Designing a minibinder against a DUF952 protein

How does a binder grip a surface that offers mostly small side chains, exposed backbone and negative charge? That is the problem at this site on the DUF952 domain-containing protein from an Acidimicrobiales bacterium. An alanine-rich helix has acidic residues at one end and, at the other, a valine leading into a loop with two aromatic rings.

Target sequence: MSIVAPALFHILGADEWAAAQAVGWYEPDGFAAEGFVHLSERDQILRPANLLYRGQADLSLLRIDPARLEAEVVYEPGSHGEAELFPHLYGQLNIDAVDDVIGFPCEPDGSFVLPAGL

Starting binder, 78 residues: QLRGLFRLMRELAERANRDERREMQKVAVELIKILRRRGSVEEIRAAFEELRRVIRPELREGADELERQFEEYIEARQ

The predicted pose of the binder on its target:
Amino acid sequence: MSIVAPALFHILGADEWAAAQAVGWYEPDGFAAEGFVHLSERDQILRPANLLYRGQADLSLLRIDPARLEAEVVYEPGSHGEAELFPHLYGQLNIDAVDDVIGFPCEPDGSFVLPAGL
Amino acid sequence: QLRGLFRLMRELAERANRDERREMQKVAVELIKILRRRGSVEEIRAAFEELRRVIRPELREGADELERQFEEYIEARQ
Repeated sequence: MSIVAPALFHILGADEWAAAQAVGWYEPDGFAAEGFVHLSERDQILRPANLLYRGQADLSLLRIDPARLEAEVVYEPGSHGEAELFPHLYGQLNIDAVDDVIGFPCEPDGSFVLPAGL
Repeated sequence: QLRGLFRLMRELAERANRDERREMQKVAVELIKILRRRGSVEEIRAAFEELRRVIRPELREGADELERQFEEYIEARQ
């Protein structure tokens, strides 16, 4: 009997996701410098959302099956010196690891809350 | 159909280095936006002009052909 790992999440522009599906690859901004894709567990999503994405419209939230990821996930401290460990994907995010795409609008004040049913 | 056009872009990208692929990703995002707002052939040309500034000469023929096909797609939709 296998244990299913919890889903991981990634925030990007809706048009970035549309383009990634069309061309078959995706590298977020910062990947060239850092060498990894920033991911979040469900309860970590709002940290980057409210820190980095405040007021941005037309975002999507990718739900990712970690068992389908081709690159290695390494849990490391976040970029802001926190003890909390965040999943970093050391390689490209393969498109077929994404099993759902969820609209991620901000609140009127520009902040974010988790989408219903997440 | 539109899926076939982006498949050609994917094929061009397989010959590209990382900097070229990054610019191709930006162009793909811009093309999606242009198509969604029912933009013009001139906007398509501008997106591909930006791409040509970054890619090596041996990729330019493929980029030119891809541009022609996107332009034809837009013109067929009127």

All structures and binding outcomes here are computed predictions, not measurements. Each design changes the baseline, meaning the best binder so far, and is compared with it.

Q: Is Ile32Gln, in the binder's second helix, likely to hurt the interaction?

A: Yes, it is predicted to hurt it badly. Ile32 rests against target Ala18 and Ala19, whereas the glutamine version cannot be placed reliably. A polar amide is probably a poor partner for those methyl groups. Ile32 stays.

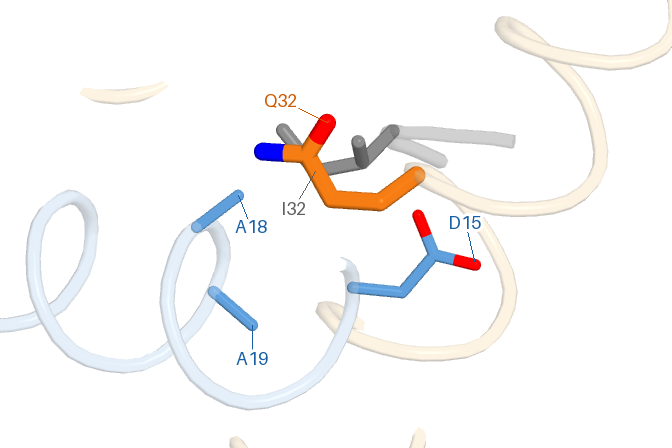
Ile32Gln beside target Asp15, Ala18 and Ala19, with the old side chain gray, the new one orange and target residues blue. Only one of the repeated predictions is pictured each time, with dashes for its possible hydrogen bonds; the text follows the consensus of the predictions, so the two can differ.

Q: Would you expect Val29Leu, in the second helix, to loosen the binder's hold?

A: No, the predicted hold is much tighter, and this design becomes the baseline. Valine touches target Asp15, Glu16 and Ala19, while leucine keeps only the acidic pair. Elsewhere, binder Arg10 trades backbone hydrogen bonds to target Ala22 and Val23 for packing against Ala22 and Gly24, and binder Ala13 moves from target Trp25 to Val23. The longer side chain may let both helices settle more favorably.

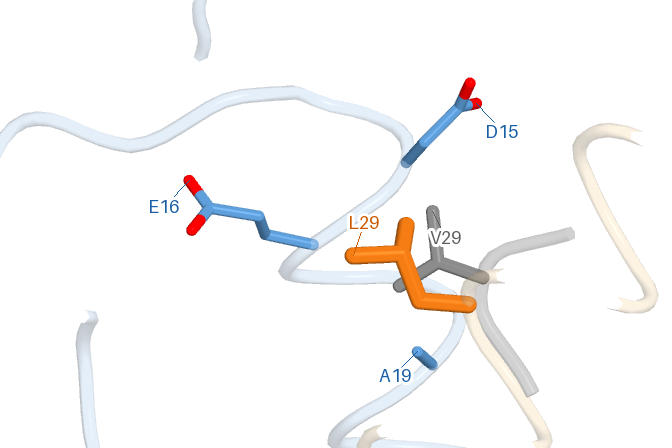
Val29Leu with target Asp15, Glu16 and Ala19.

Q: If Met9Leu in the first helix and Arg21Lys and Arg36Lys in the second were made together, would binding suffer?

A: No, predicted binding improves, and all three join Leu29 in the baseline. Leu9 preserves the contact with target Val23, and Lys36 the salt bridge to target Asp15. Lys21 still lies against target Trp25 but lacks arginine's hydrogen bond to the target's Gly24 backbone. These contacts do not explain the gain, and no single change can take the credit.

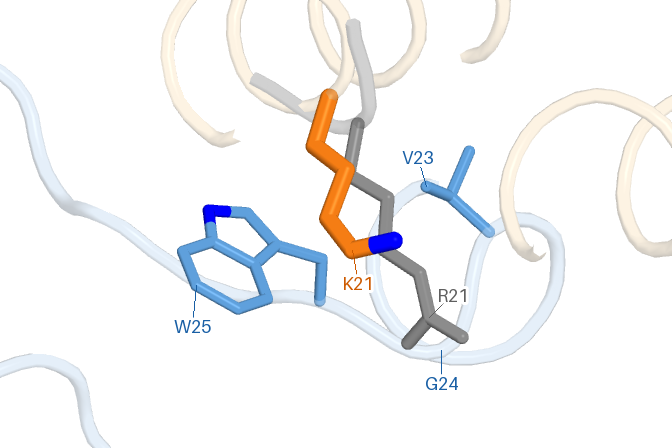
Arg21Lys with target Val23, Gly24 and Trp25.

Q: By your best estimate, does Gln25Ile, in the second helix, strengthen, weaken or preserve binding?

A: It weakens it, by this prediction. Gln25 touches target Tyr26 and hydrogen-bonds to the backbone of target Glu27. Isoleucine meets target Val23 and Trp25 instead, and binder Leu29 loses target Glu16. The new hydrophobic contacts apparently do not repay those losses, so Gln25 stays.

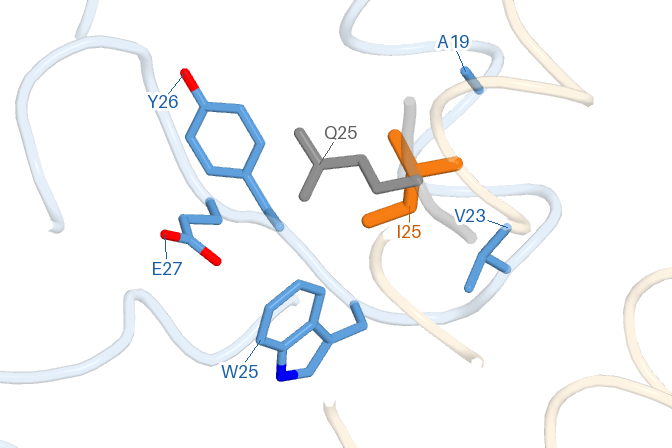
Gln25Ile with target Val23, Trp25, Tyr26 and Glu27.

Q: Is the Gln25Arg version a better binder than the baseline?

A: No, it is predicted to be far poorer. Arginine keeps glutamine's contacts and adds target Ala19, Val23 and Trp25, but binder Leu29 again loses target Glu16. The backbone hydrogen bond alone is evidently not enough. Both replacements at this position may disturb how the second helix sits.

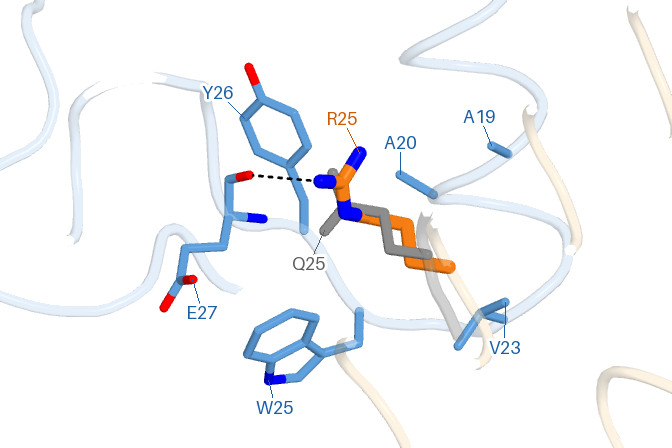
Gln25Arg with target Ala19, Val23, Trp25, Tyr26 and Glu27.

Q: Is Met24Tyr, in the second helix, likely to harm the interaction?

A: No, the predicted interaction stays about the same. Either side chain leans on target Val23, suggesting that the ring fits but adds nothing useful. The baseline keeps Met24.

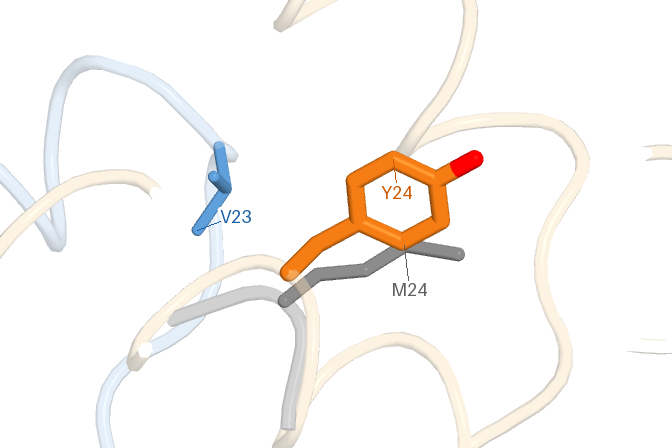
Met24Tyr beside target Val23.

Q: Would you expect Leu9Tyr, Arg22Met and Leu29Gln together to loosen the hold?

A: Yes, the modelled hold loosens greatly. In the baseline, Leu9 meets target Val23, Arg22 on the second helix grazes target Trp25 and Glu27, and Leu29 lies against target Asp15 and Glu16. The variant has no dependable bound arrangement. Added bulk, lost charge or added polarity could each contribute.

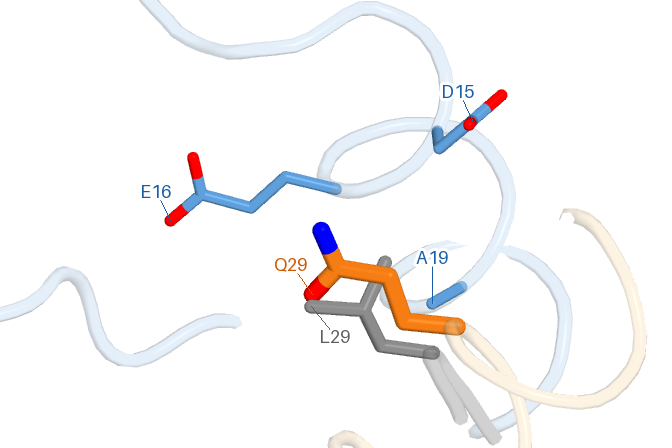
Leu29Gln with target Asp15, Glu16 and Ala19.

Q: If Ala13Ile were made in the first helix, would binding suffer?

A: Yes, predicted binding suffers severely. Alanine's methyl group sits against target Val23, and with isoleucine the binder's placement becomes uncertain. There is probably too little room for a branched side chain, and Ala13 stays.

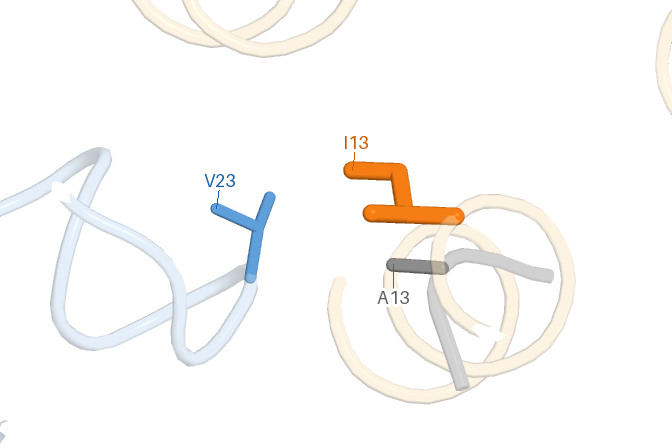
Ala13Ile beside target Val23.

Q: Do Leu9Ile, Arg18Phe and Arg22Val together strengthen, weaken or preserve binding?

A: They weaken it sharply, as computed. Leu9 touches target Val23, Arg18 on the second helix rests on target Trp25, and Arg22 skims the same loop. No trustworthy complex emerges for the variant. Removing two positive charges near target Glu27 may matter, but the changes cannot be separated.

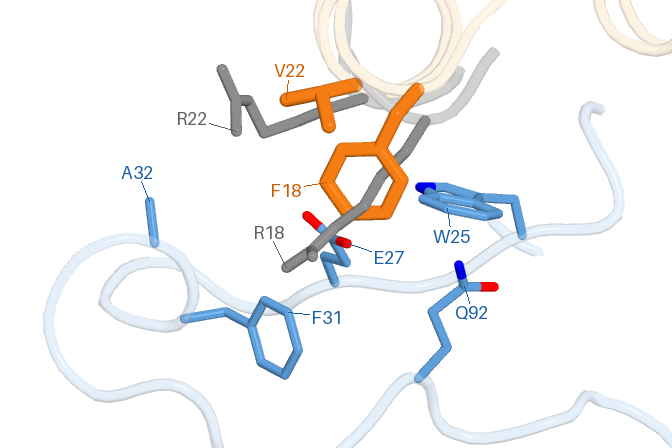
Arg18Phe and Arg22Val with target Trp25, Glu27, Phe31, Ala32 and Gln92.

Q: Does the Lys21Tyr version bind better than the baseline?

A: No, it is predicted to bind far worse. Lys21 lies against target Trp25, while the tyrosine version finds no convincing position. A flexible, positively charged chain may suit that electron-rich ring better than another aromatic group does.

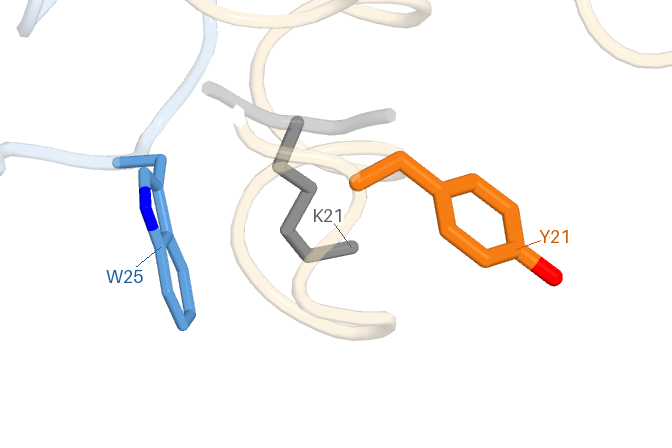
Lys21Tyr, overlaid on the baseline pose, beside target Trp25.

Q: Are Arg10Lys, Arg18Ile and Lys36Glu together likely to hurt the interaction?

A: Yes, they are expected to hurt it. Arg10, on the first helix, hydrogen-bonds to the backbone of target Gln21 and lies along Ala22, Val23 and Gly24. Lys10 reaches only target Ala22, through packing and a hydrogen bond between backbones. Ile18 still touches target Trp25. Glu36 replaces the salt bridge to target Asp15 with a close pair of negative charges. Repulsion and lost packing are both plausible causes, though neither is isolated.

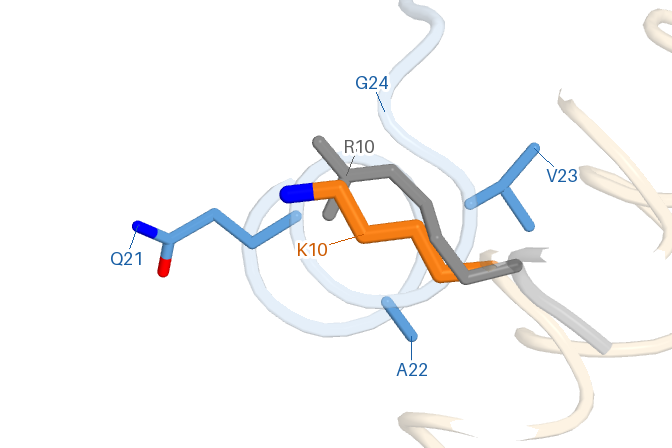
Arg10Lys with target Gln21, Ala22, Val23 and Gly24.

Q: Would you expect Lys21Phe to loosen the binder's grip?

A: Yes, the predicted grip is much looser. Phenylalanine keeps lysine's contact with target Trp25 and adds Val23 and Glu27, but binder Arg18 loses that tryptophan. As with tyrosine, the missing positive charge may outweigh anything a ring offers.

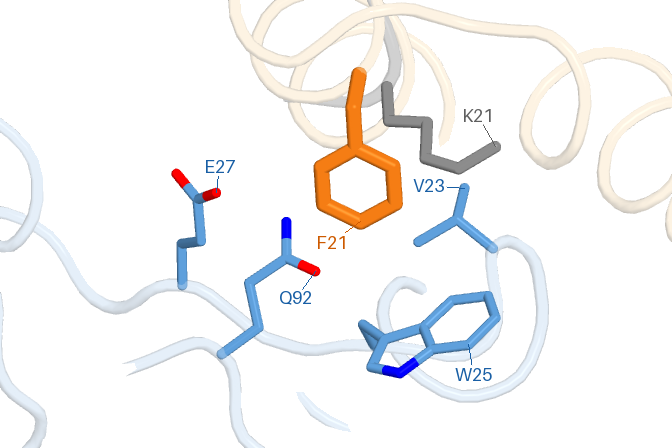
Lys21Phe with target Val23, Trp25, Glu27 and Gln92.

Q: If Lys21Met were made, would binding suffer?

A: Yes, modelled binding suffers greatly. Lysine's contact with target Trp25 gives way to a complex too uncertain to interpret. Methionine is similarly slender and flexible but neutral, so lost charge explains the three neutral replacements better than ring bulk does. Lys21 stays.

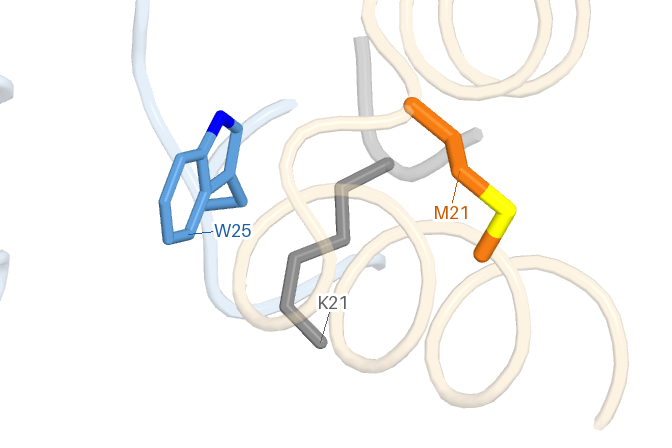
Lys21Met, superimposed on the baseline pose, beside target Trp25.

Q: What is your estimate for Leu9Ile, Arg10Tyr and Ala28Leu together: stronger, weaker or unchanged binding?

A: Much weaker, by this prediction. Ile9 keeps target Val23 and adds Ala22, and Leu28 on the second helix meets target Ala19 as alanine does. Tyr10 only brushes target Ala22, giving up arginine's hydrogen bond and broad packing. That loss is a reasonable suspect, although the other changes may contribute.

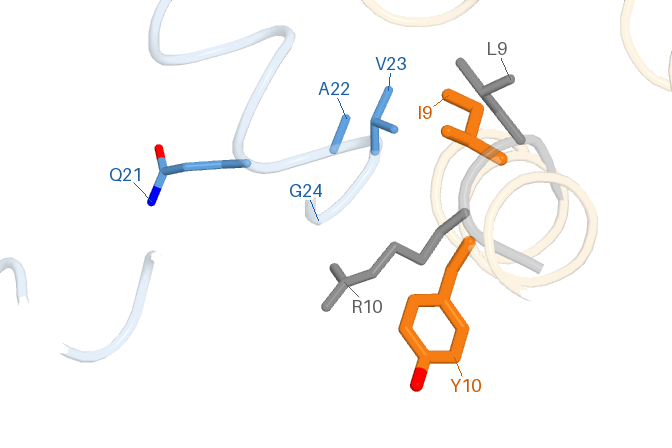
Arg10Tyr and Leu9Ile with target Gln21, Ala22, Val23 and Gly24.

Q: Is the Arg22Tyr version a better binder than the baseline?

A: No, it is computed to be far poorer. Arg22 makes only glancing contact with target Trp25 and Glu27, yet the tyrosine version cannot be positioned with confidence. Such light contact does not explain so large an effect.

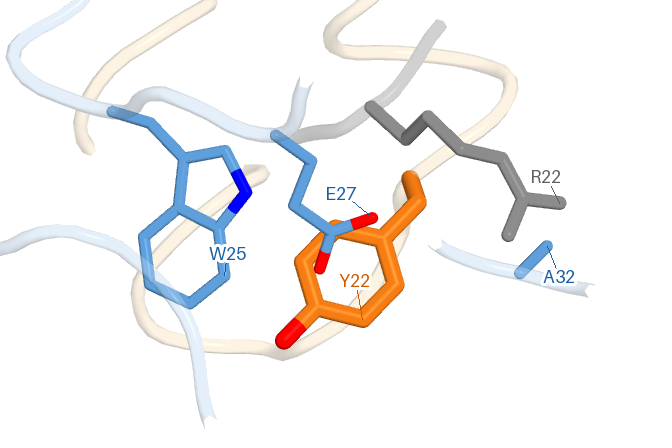
Arg22Tyr, overlaid on the baseline pose, with target Trp25, Glu27 and Ala32.

Q: Is Arg22His likely to hurt the interaction?

A: Yes, the predicted damage is large. Unlike arginine, which skims the loop, histidine has no consistent target partner. The binder shifts, and its Leu29 loses target Glu16. Tyrosine and histidine are both largely uncharged, so Arg22 may supply longer-range attraction to this acidic target. It stays.

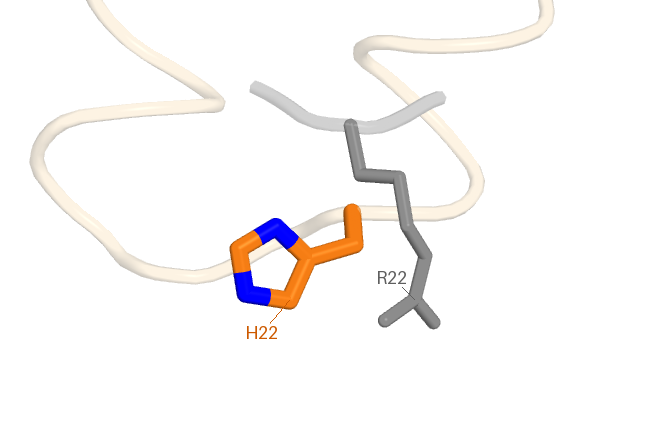
Arg22His, with the baseline binder laid onto the variant's pose and no target residue near enough to draw.

Q: Would you expect Lys21Phe, Arg22Lys and Leu29Lys together to loosen the hold?

A: Yes, the predicted hold is far looser. The baseline residues span the site, from target Trp25 and Glu27 to Asp15 and Glu16, and the variant gives no reliable contacts to compare. Lys21Phe is very damaging alone, so this says little about either new lysine.

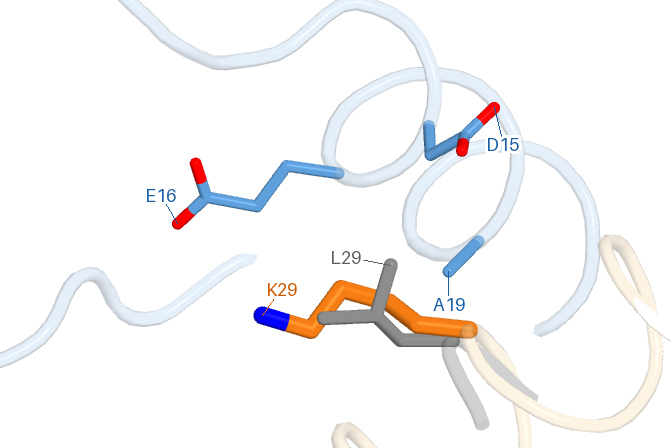
Leu29Lys with target Asp15, Glu16 and Ala19.

Q: Does Ala13Gly strengthen, weaken or preserve binding?

A: It weakens it, as modelled. Alanine touches target Val23, while glycine makes no lasting contact. Removing the methyl group probably leaves a gap and may make the helix less stable. Together with the isoleucine result, this suggests a space sized for alanine.

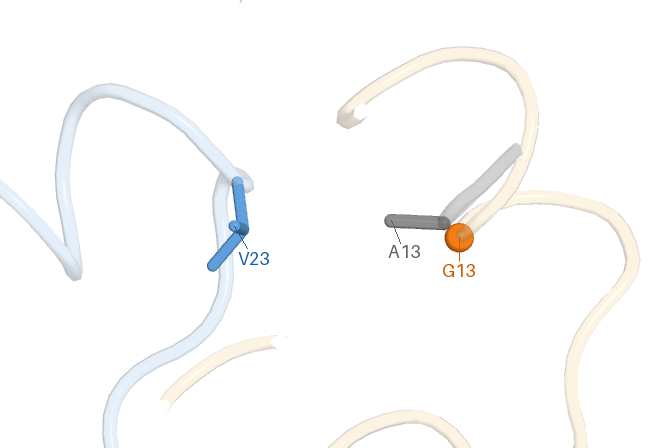
Ala13Gly beside target Val23.

The best design overall carries Met9Leu, Arg21Lys, Val29Leu and Arg36Lys. It is predicted to bind far better than the starting binder, with a confidently modelled interface.

Final sequence: QLRGLFRLLRELAERANRDEKREMQKVALELIKILKRRGSVEEIRAAFEELRRVIRPELREGADELERQFEEYIEARQ

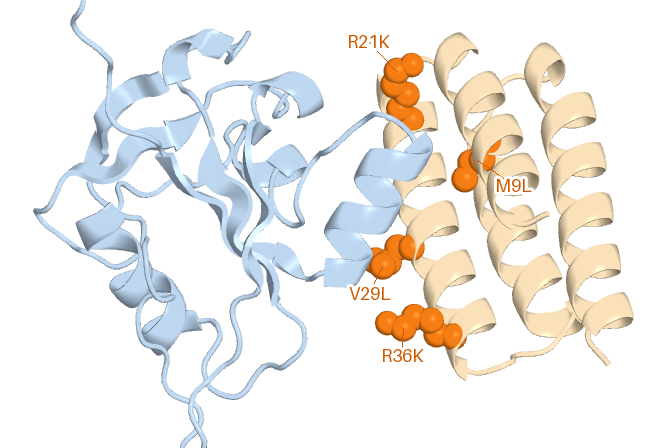
The whole final complex, with the target pale blue, the binder pale orange and side chains that differ from the start as orange spheres.

Along the target's helix, the predictions favor closely fitted nonpolar side chains. Binder Ile32 covers target Ala18 and Ala19, Leu29 does better than valine against target Asp15 and Glu16, and Ala13 suits target Val23. Binder Leu9 and Met24 also surround that valine, with tyrosine tolerated at position 24. Binder Phe6 and Ala28 meet target Ala22 and Ala19 respectively, though neither is tested alone.

Around this patch, the favored binder has Gln25 bonding to the backbone of target Glu27, and positive side chains, Lys21 and Arg22, near target Trp25 and Glu27. On weaker evidence from combined changes, it also keeps Arg10 at the end of the target's helix, Arg18 on target Trp25 and Lys36 opposite target Asp15. The predictions argue against glutamine at binder position 32, a larger or smaller residue at 13, neutral replacements at 21 or 22, isoleucine or arginine at 25, and probably a negative charge at 36. They favor suitable size and charge over simply touching more of the target.